The target is ribosomal RNA large subunit methyltransferase H from Flavobacteriales. The site consists of helical surfaces and adjoining loops, with aromatic, aliphatic and charged side chains. The starting binder is a 63-residue minibinder with three helices.

Target sequence: MNHFVKYKLIVVGKTGNKNFENLNSNYVNRIDNLVKFEVIEIIPKKNLKNNTQVKIDHECNLILGRIRSDEIVIILDDKAKNPSSTEFSNFIKNLSIYKRKNIVFVVGGHMGFNKKVKERADHKISFSKMTFNHKMIRLFFLEQFYRAITIIKNHPYHNE

Starting binder sequence: MSALDQFMRFANRLLDDFLDAWLKAFRSLAKDSDDGDSGDNQEMIRAILALLEKVERRRRRRQ

This is the structural model for those sequences.
Amino acid sequence: MNHFVKYKLIVVGKTGNKNFENLNSNYVNRIDNLVKFEVIEIIPKKNLKNNTQVKIDHECNLILGRIRSDEIVIILDDKAKNPSSTEFSNFIKNLSIYKRKNIVFVVGGHMGFNKKVKERADHKISFSKMTFNHKMIRLFFLEQFYRAITIIKNHPYHNE
Amino acid sequence: MSALDQFMRFANRLLDDFLDAWLKAFRSLAKDSDDGDSGDNQEMIRAILALLEKVERRRRRRQ
Repeated sequence: MNHFVKYKLIVVGKTGNKNFENLNSNYVNRIDNLVKFEVIEIIPKKNLKNNTQVKIDHECNLILGRIRSDEIVIILDDKAKNPSSTEFSNFIKNLSIYKRKNIVFVVGGHMGFNKKVKERADHKISFSKMTFNHKMIRLFFLEQFYRAITIIKNHPYHNE
Repeated sequence: MSALDQFMRFANRLLDDFLDAWLKAFRSLAKDSDDGDSGDNQEMIRAILALLEKVERRRRRRQ
């Protein structure tokens, strides 16, 4: 693993449930012990006009504002390919070694992504065929990412 | 494979301590009246909780 590659997860909205927050924090702390990792919570403005496209564009502009031009962007899309834990770990390992760029994962809001975010994305990935809300997707990502990092680092967690 | 079958395979791989934390989180979420979404979201939460509880019951029988 390249020691200089940093990871971040951009999510929309707060979890709002202390048991989910505690579980998420446990995963985040475990991940951060193995690689440099942070979570950025995008908080959209309240009281936007009743136009879905205006709300989507606002969320996506906030997301894009947290992404640097030199970062690899991976959006979570439930219609994308769903890799195994080993496939995901190899994907991350290859990006970190050969691209030497920081890696950004993005979980959108319930309205999805606009064209700008989709065009910025370098990759799309899915972790479940189940349609989760964004609280559950965030948790599921954290578990799968932790599992992938433990595979890369030969840390005892994954046993398939 | 169905989405629920896929989740069941995932849940069976959770360590006991994580399974307990997942159960606690989903029980709490099932009680949460202000999740912002409709009954479809609550149906999914309850379905996931039922699967997690099934895994827990199976583990107790083996132990």

All structures and binding changes come from a model's predictions of the interface, not from measurement. Each mutant is compared with the reference, the best design up to that point.

## Mutant 1: D37F

In a word, the prediction for D37F is neutral. The binder's loop residue Asp37 has no lasting contact with the target, whereas phenylalanine rests against target Asn133 and Lys135. These polar neighbors may offer an aromatic ring little reward. The swap is not kept.

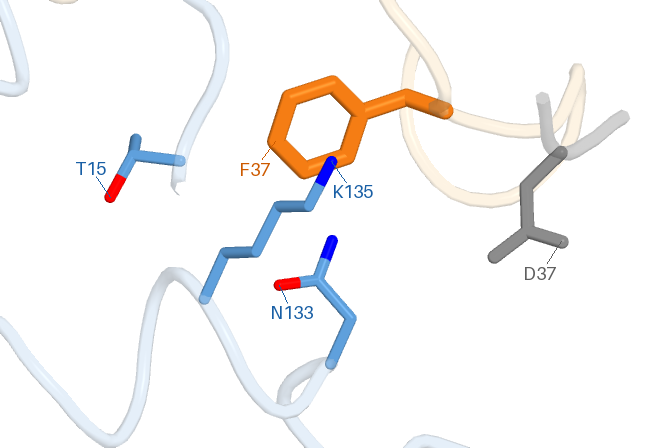
D37F near target Asn133 and Lys135, with the old side chain in gray, the new one in orange and target residues in blue. These views use one predicted model apiece and draw its polar contacts as dashes; the text counts only contacts that most of the models share.

## Mutant 2: F18L/A21G/K24A

With F18L/A21G/K24A on the binder, predicted affinity rises above the reference. In helix 2, Leu18 keeps phenylalanine's contacts with target Tyr27, Arg30 and Tyr157, Gly21 only grazes target Leu23 as alanine did, and Ala24 still meets target Asn19.

Binder Asp17 gains a salt bridge to target Arg30, although hydrogen bonds to target Asn82 and Asn133 and binder Trp22's contact with target Glu143 disappear. Smaller side chains may let the helix settle differently, but no single swap can be credited. This mutant becomes the reference.

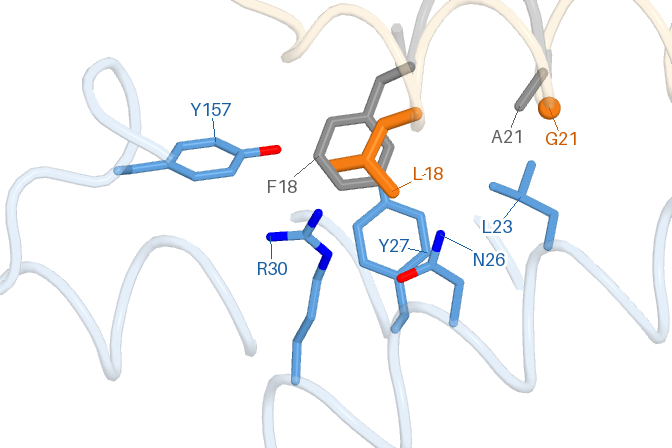
F18L and A21G with target Leu23, Tyr27, Arg30 and Tyr157.

## Mutant 3: L15P

Introducing L15P increases the binder's predicted affinity. In the loop before helix 2, proline retains leucine's contact with target Tyr157 and gives up target Glu160. Binder Leu18 now also reaches target Asn26, and binder Leu29 reaches target Met136. Proline's rigid ring may set the loop in a shape that seats helix 2 better. Pro15 joins the reference.

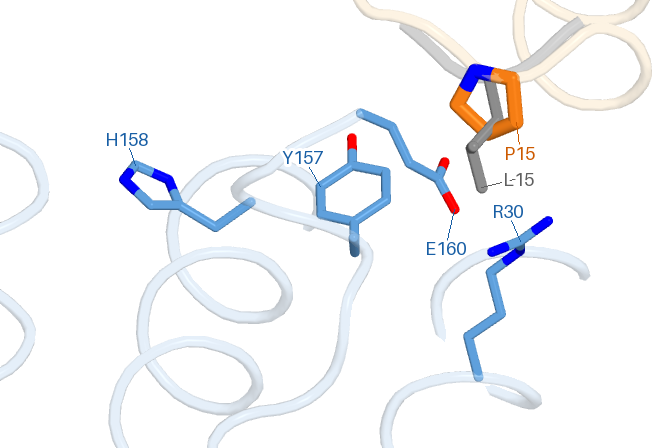
L15P near target Tyr157 and Glu160.

## Mutant 4: F10M/P15E/G21Q/S28E

With F10M/P15E/G21Q/S28E, modelled binding comes out about equal to the reference. Binder Met10 takes over phenylalanine's contact with target Glu143. Glu15 stays against target Tyr157 and forms a salt bridge with target Arg30. Gln21 contacts target Leu23 and hydrogen-bonds to target Asn26, while Glu28 extends serine's hydrogen bonding from target Asn17 to Asn19. The added polar bonds may only repay the cost of displacing water. The reference stands.

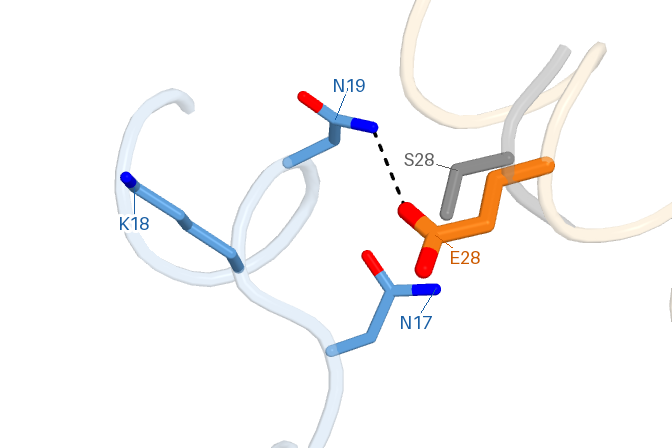
S28E with target Asn17 and Asn19.

## Mutant 5: F7K/R13Y/P15E/L18P

The model suggests that F7K/R13Y/P15E/L18P severely hinders recognition of the target. Binder position 7 loses target Phe140, and position 15 loses target Tyr157. Tyr13 removes a positive charge near target Arg147 but scarcely reaches it. Where binder Leu18 met target Asn26, Tyr27, Arg30 and Tyr157, proline only brushes Tyr27. Proline may also distort helix 2, though the swaps cannot be separated here. None is kept.

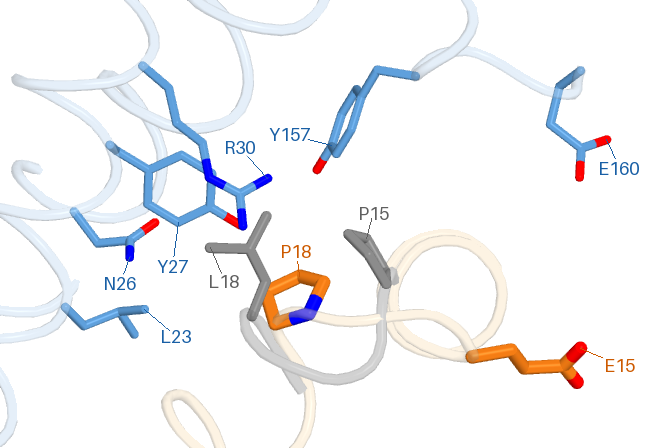
L18P and P15E with target Tyr27, Arg30 and Tyr157.

## Mutant 6: A25V/M44N/R62A

The A25V/M44N/R62A mutant is predicted to bind about as strongly as the reference. Binder Val25 adds target Leu23 to alanine's partners, Asn19 and Phe20, while binder Phe26 loses target Phe20. In helix 3, Asn44 keeps target Met130 but lacks methionine's reach to Phe132 and Met136. Binder Ile48 picks up Met130 and Phe132, perhaps compensating. Position 62 has no stable contact either way. The reference is unchanged.

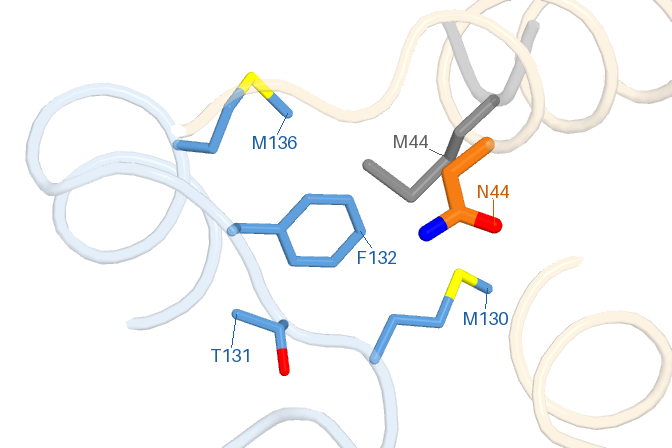
M44N with target Met130, Phe132 and Met136.

## Mutant 7: F7K/F10M/N12E/P15E

Neutral best sums up the prediction for F7K/F10M/N12E/P15E. Binder Lys7 preserves the contact with target Phe140 this time, plausibly through its aliphatic stem, and Met10 preserves that with target Glu143. Position 12 stays clear of the target. Glu15 trades target Tyr157 for a salt bridge with Arg30. The swaps are not adopted, but they show that F7K and P15E together need not cause mutant 5's large predicted loss.

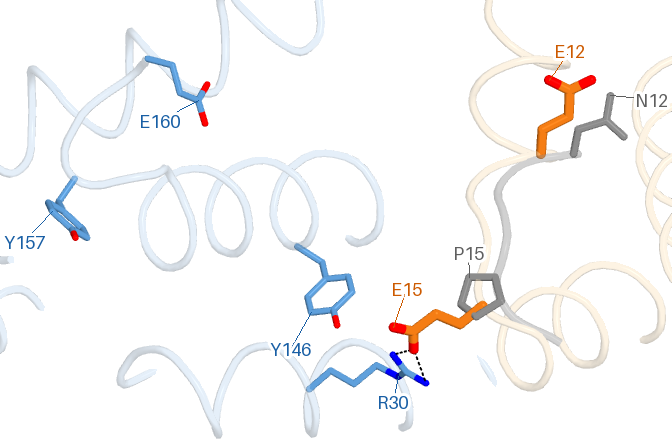
P15E and N12E with target Arg30 and Tyr157.

## Mutant 8: P15E/A25V/N41I/M44E

For P15E/A25V/N41I/M44E, computed affinity matches the reference. Binder Glu15 again exchanges target Tyr157 for Arg30, and Val25 adds target Leu23. Ile41 loses asparagine's marginal contact with target Thr131, and Glu44 keeps target Met130 and Phe132 but not Met136. Contacts also shift around binder Phe26, Leu29 and Ile48, so gains and losses may cancel. The reference stands.

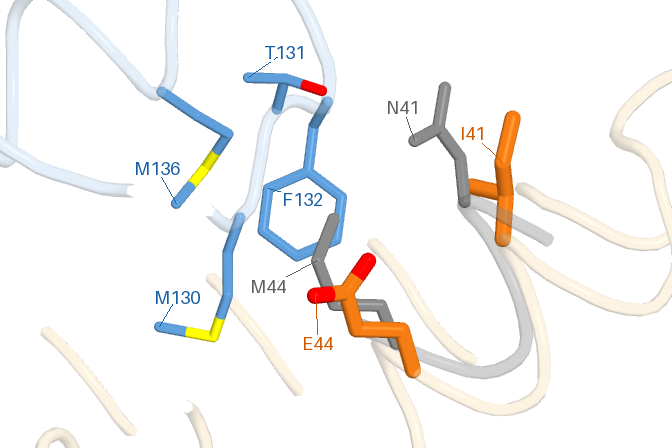
M44E and N41I with target Met130, Thr131, Phe132 and Met136.

## Mutant 9: F7G/D17Q/F26W

Introducing F7G/D17Q/F26W lowers predicted affinity. Binder Gly7 has no side chain to offer target Phe140. Gln17 loses aspartate's hydrogen bond to target Asn26 and, being uncharged, the salt bridge to Arg30. Trp26 extends phenylalanine's contacts from target Phe20 and Met136 to Leu139 and Phe140, but this wider coverage does not rescue the combination. Any of the swaps could contribute, and all are dropped.

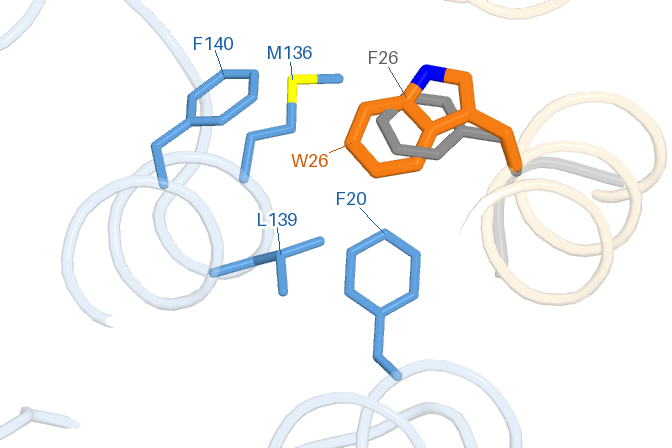
F26W with target Phe20, Met136, Leu139 and Phe140.

## Mutant 10: Q6K/R13K/L18G/F26L

With Q6K/R13K/L18G/F26L, modelled binding is weaker than for the reference. Binder position 6 remains peripheral, and Lys13 hydrogen-bonds to target Arg147 through its backbone. Gly18 loses all of leucine's contacts, Leu26 keeps target Met136 but not Phe20, and binder Asp17 no longer bonds to target Asn26. Despite new contacts elsewhere, the loss of hydrophobic bulk from helix 2 is a plausible cause. The swaps are discarded.

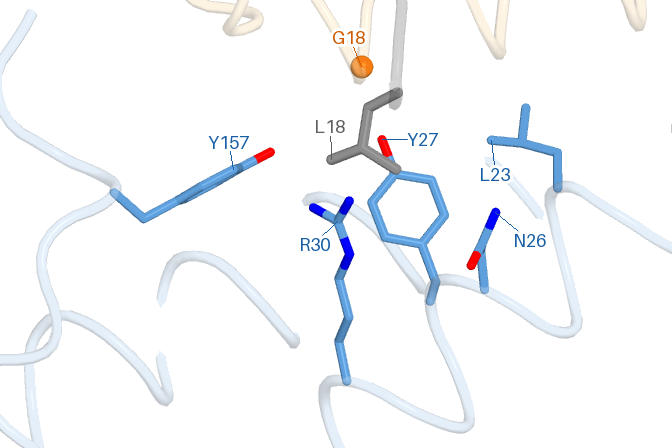
L18G with target Asn26, Tyr27, Arg30 and Tyr157.

## Mutant 11: N12E

The model suggests that N12E has little effect on recognition. Neither asparagine nor glutamate at this helix 1 position holds a contact with the target, so the new charge presumably faces solvent. The reference keeps Asn12.

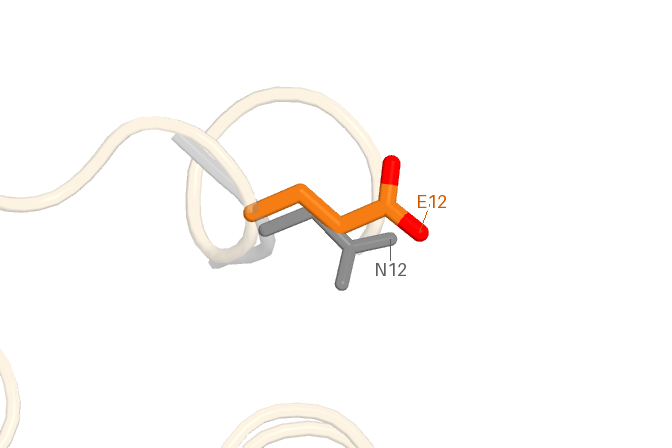
N12E, with no target residue close enough to be drawn.

## Mutant 12: L18P

The L18P mutant is expected to bind less strongly than the reference. Proline only skims target Tyr27, Arg30 and Tyr157 and no longer meets Asn26. Along helix 2, binder Asp17, Ala24 and Leu29 lose target Asn26, Asn19 and Met136, respectively, and new contacts around helix 1 do not compensate. This isolated swap suggests that leucine's reach and helical backbone help seat the whole helix. The predicted loss is smaller than in mutant 5, so other swaps probably contributed there. Leu18 stays.

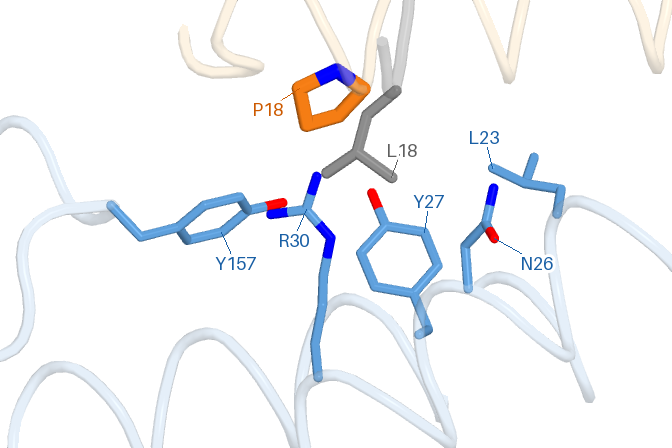
L18P with target Asn26, Tyr27, Arg30 and Tyr157.

## Mutant 13: W22F/S28N/D32E/I45L

Put in one word, the prediction for W22F/S28N/D32E/I45L is worse. Binder Trp22 spans target Leu23, Leu139, Phe140 and Glu143 and hydrogen-bonds to Tyr27. Phenylalanine, smaller and lacking the indole NH, still touches Leu23, Tyr27 and Leu139 but loses the rest, including that bond. Binder Asn28 keeps serine's bond to target Asn17, and Glu32 adds its own. Leu45 loses faint contacts with target Asn133 and Met136. W22F is the likeliest cause, though it is not isolated. The reference stands.

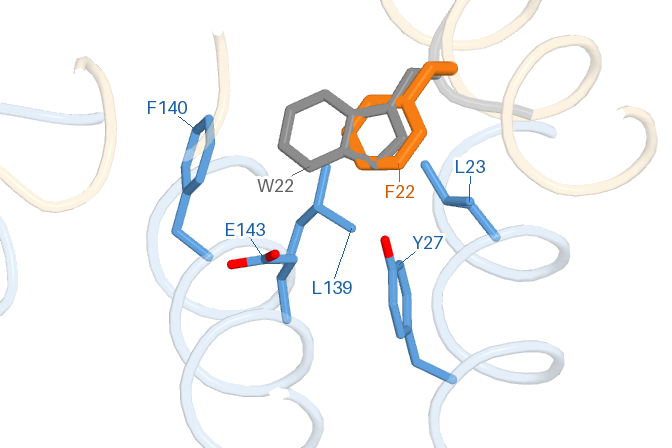
W22F with target Leu23, Tyr27, Leu139, Phe140 and Glu143.

## Mutant 14: A25V

With A25V on the binder, computed affinity is level with the reference. Valine keeps target Asn19 and Phe20 and adds Leu23, but binder Phe26 loses target Phe20 and binder Leu29 loses target Met136. The added bulk appears to redistribute contact without improving the fit. The swap is not adopted here.

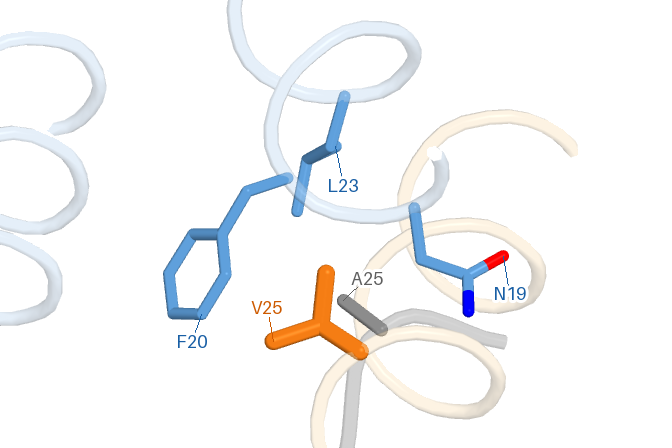
A25V with target Asn19, Phe20 and Leu23.

## Mutant 15: R13Q/A25V/G39E/N41Q

Introducing R13Q/A25V/G39E/N41Q raises predicted affinity. Binder Arg13 placed a positive charge beside target Arg147. Glutamine instead hydrogen-bonds to Arg147 and to the backbone of target Asn159, against which it also rests. Binder Gln41 makes firmer contact with target Thr131, Glu39 remains off the interface, and Val25 again adds target Leu23 as binder Phe26 loses Phe20.

Since A25V alone is neutral, replacing repulsion with hydrogen bonds at position 13 is an attractive explanation, but R13Q is not tested by itself. This mutant becomes the reference.

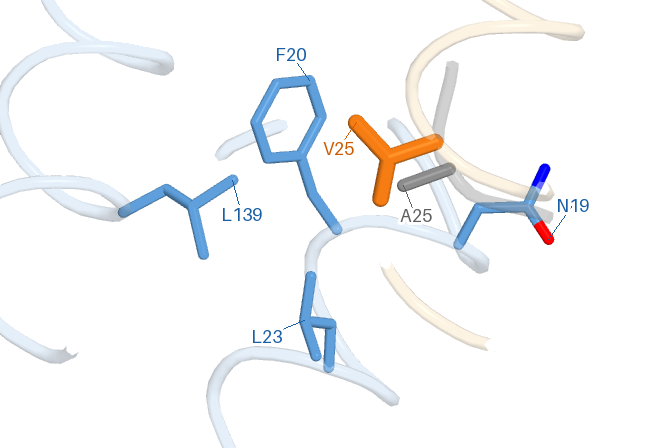
A25V with target Asn19, Phe20, Leu23 and Leu139.

## Mutant 16: F7M/R9E/L18I/V25L

With F7M/R9E/L18I/V25L, predicted binding falls below the reference. Binder Met7 keeps target Phe140, while Glu9 loses arginine's slight contact with target Glu160. The β-branched Ile18 gains target Leu23 but loses Tyr157, and Leu25 loses valine's contact with Leu23. Binder Ala24 and Ser28 also release target Asn19 and Asn17, and binder Ile45 releases Met136. Altered side-chain shapes may displace helix 2, but no swap is singled out and none is kept.

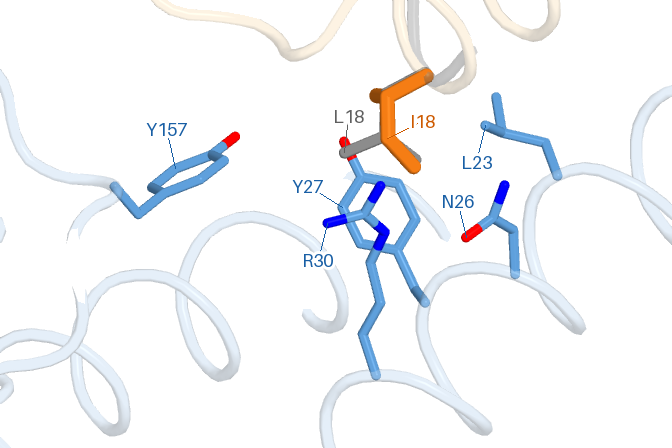
L18I with target Leu23, Tyr27, Arg30 and Tyr157.

## The best design

Mutant 15 is the best overall, carrying R13Q/L15P/F18L/A21G/K24A/A25V/G39E/N41Q. Its interface is modelled with confidence, and it is predicted to bind far better than the starting design.

Final binder sequence: MSALDQFMRFANQLPDDLLDGWLAVFRSLAKDSDDGDSEDQQEMIRAILALLEKVERRRRRRQ

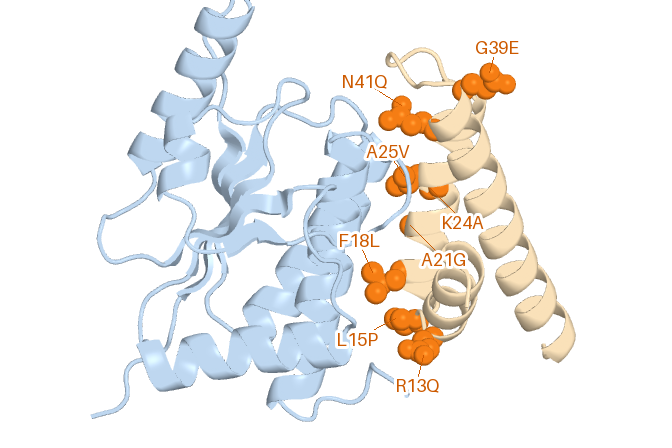
The final complex, with the target in pale blue, the binder in pale orange and side chains that differ from the start as orange spheres.

## What the target wants

The predictions favor an interface centered on binder helix 2. Leucine suits position 18, against target Asn26, Tyr27, Arg30 and Tyr157. Tryptophan at 22 covers the hydrophobic patch of target Leu23, Leu139 and Phe140 while hydrogen-bonding to Tyr27. Aspartate at 17 complements target Arg30, and either alanine or valine fits at 25. The case for Trp22 and Asp17 rests on combined swaps.

Proline is favored over leucine at binder loop position 15, where glutamate is tolerated in several combinations. A neutral hydrogen-bonding residue such as glutamine appears to suit position 13, beside target Arg147. Position 7 seems to need a side chain that reaches target Phe140, though not necessarily an aromatic one. Binder Met44, Ile45 and Ile48 cover the region of target Met130, Phe132 and Met136, with some tolerance for polar residues at 44.

The predictions argue most directly against proline at 18. Glycine at 7 or 18, isoleucine at 18, glutamine at 17 and phenylalanine at 22 each occur only in combinations predicted to bind more weakly and warrant caution. Glutamate at 12 and phenylalanine at 37 bring no predicted gain, and additional contacts alone do not ensure one.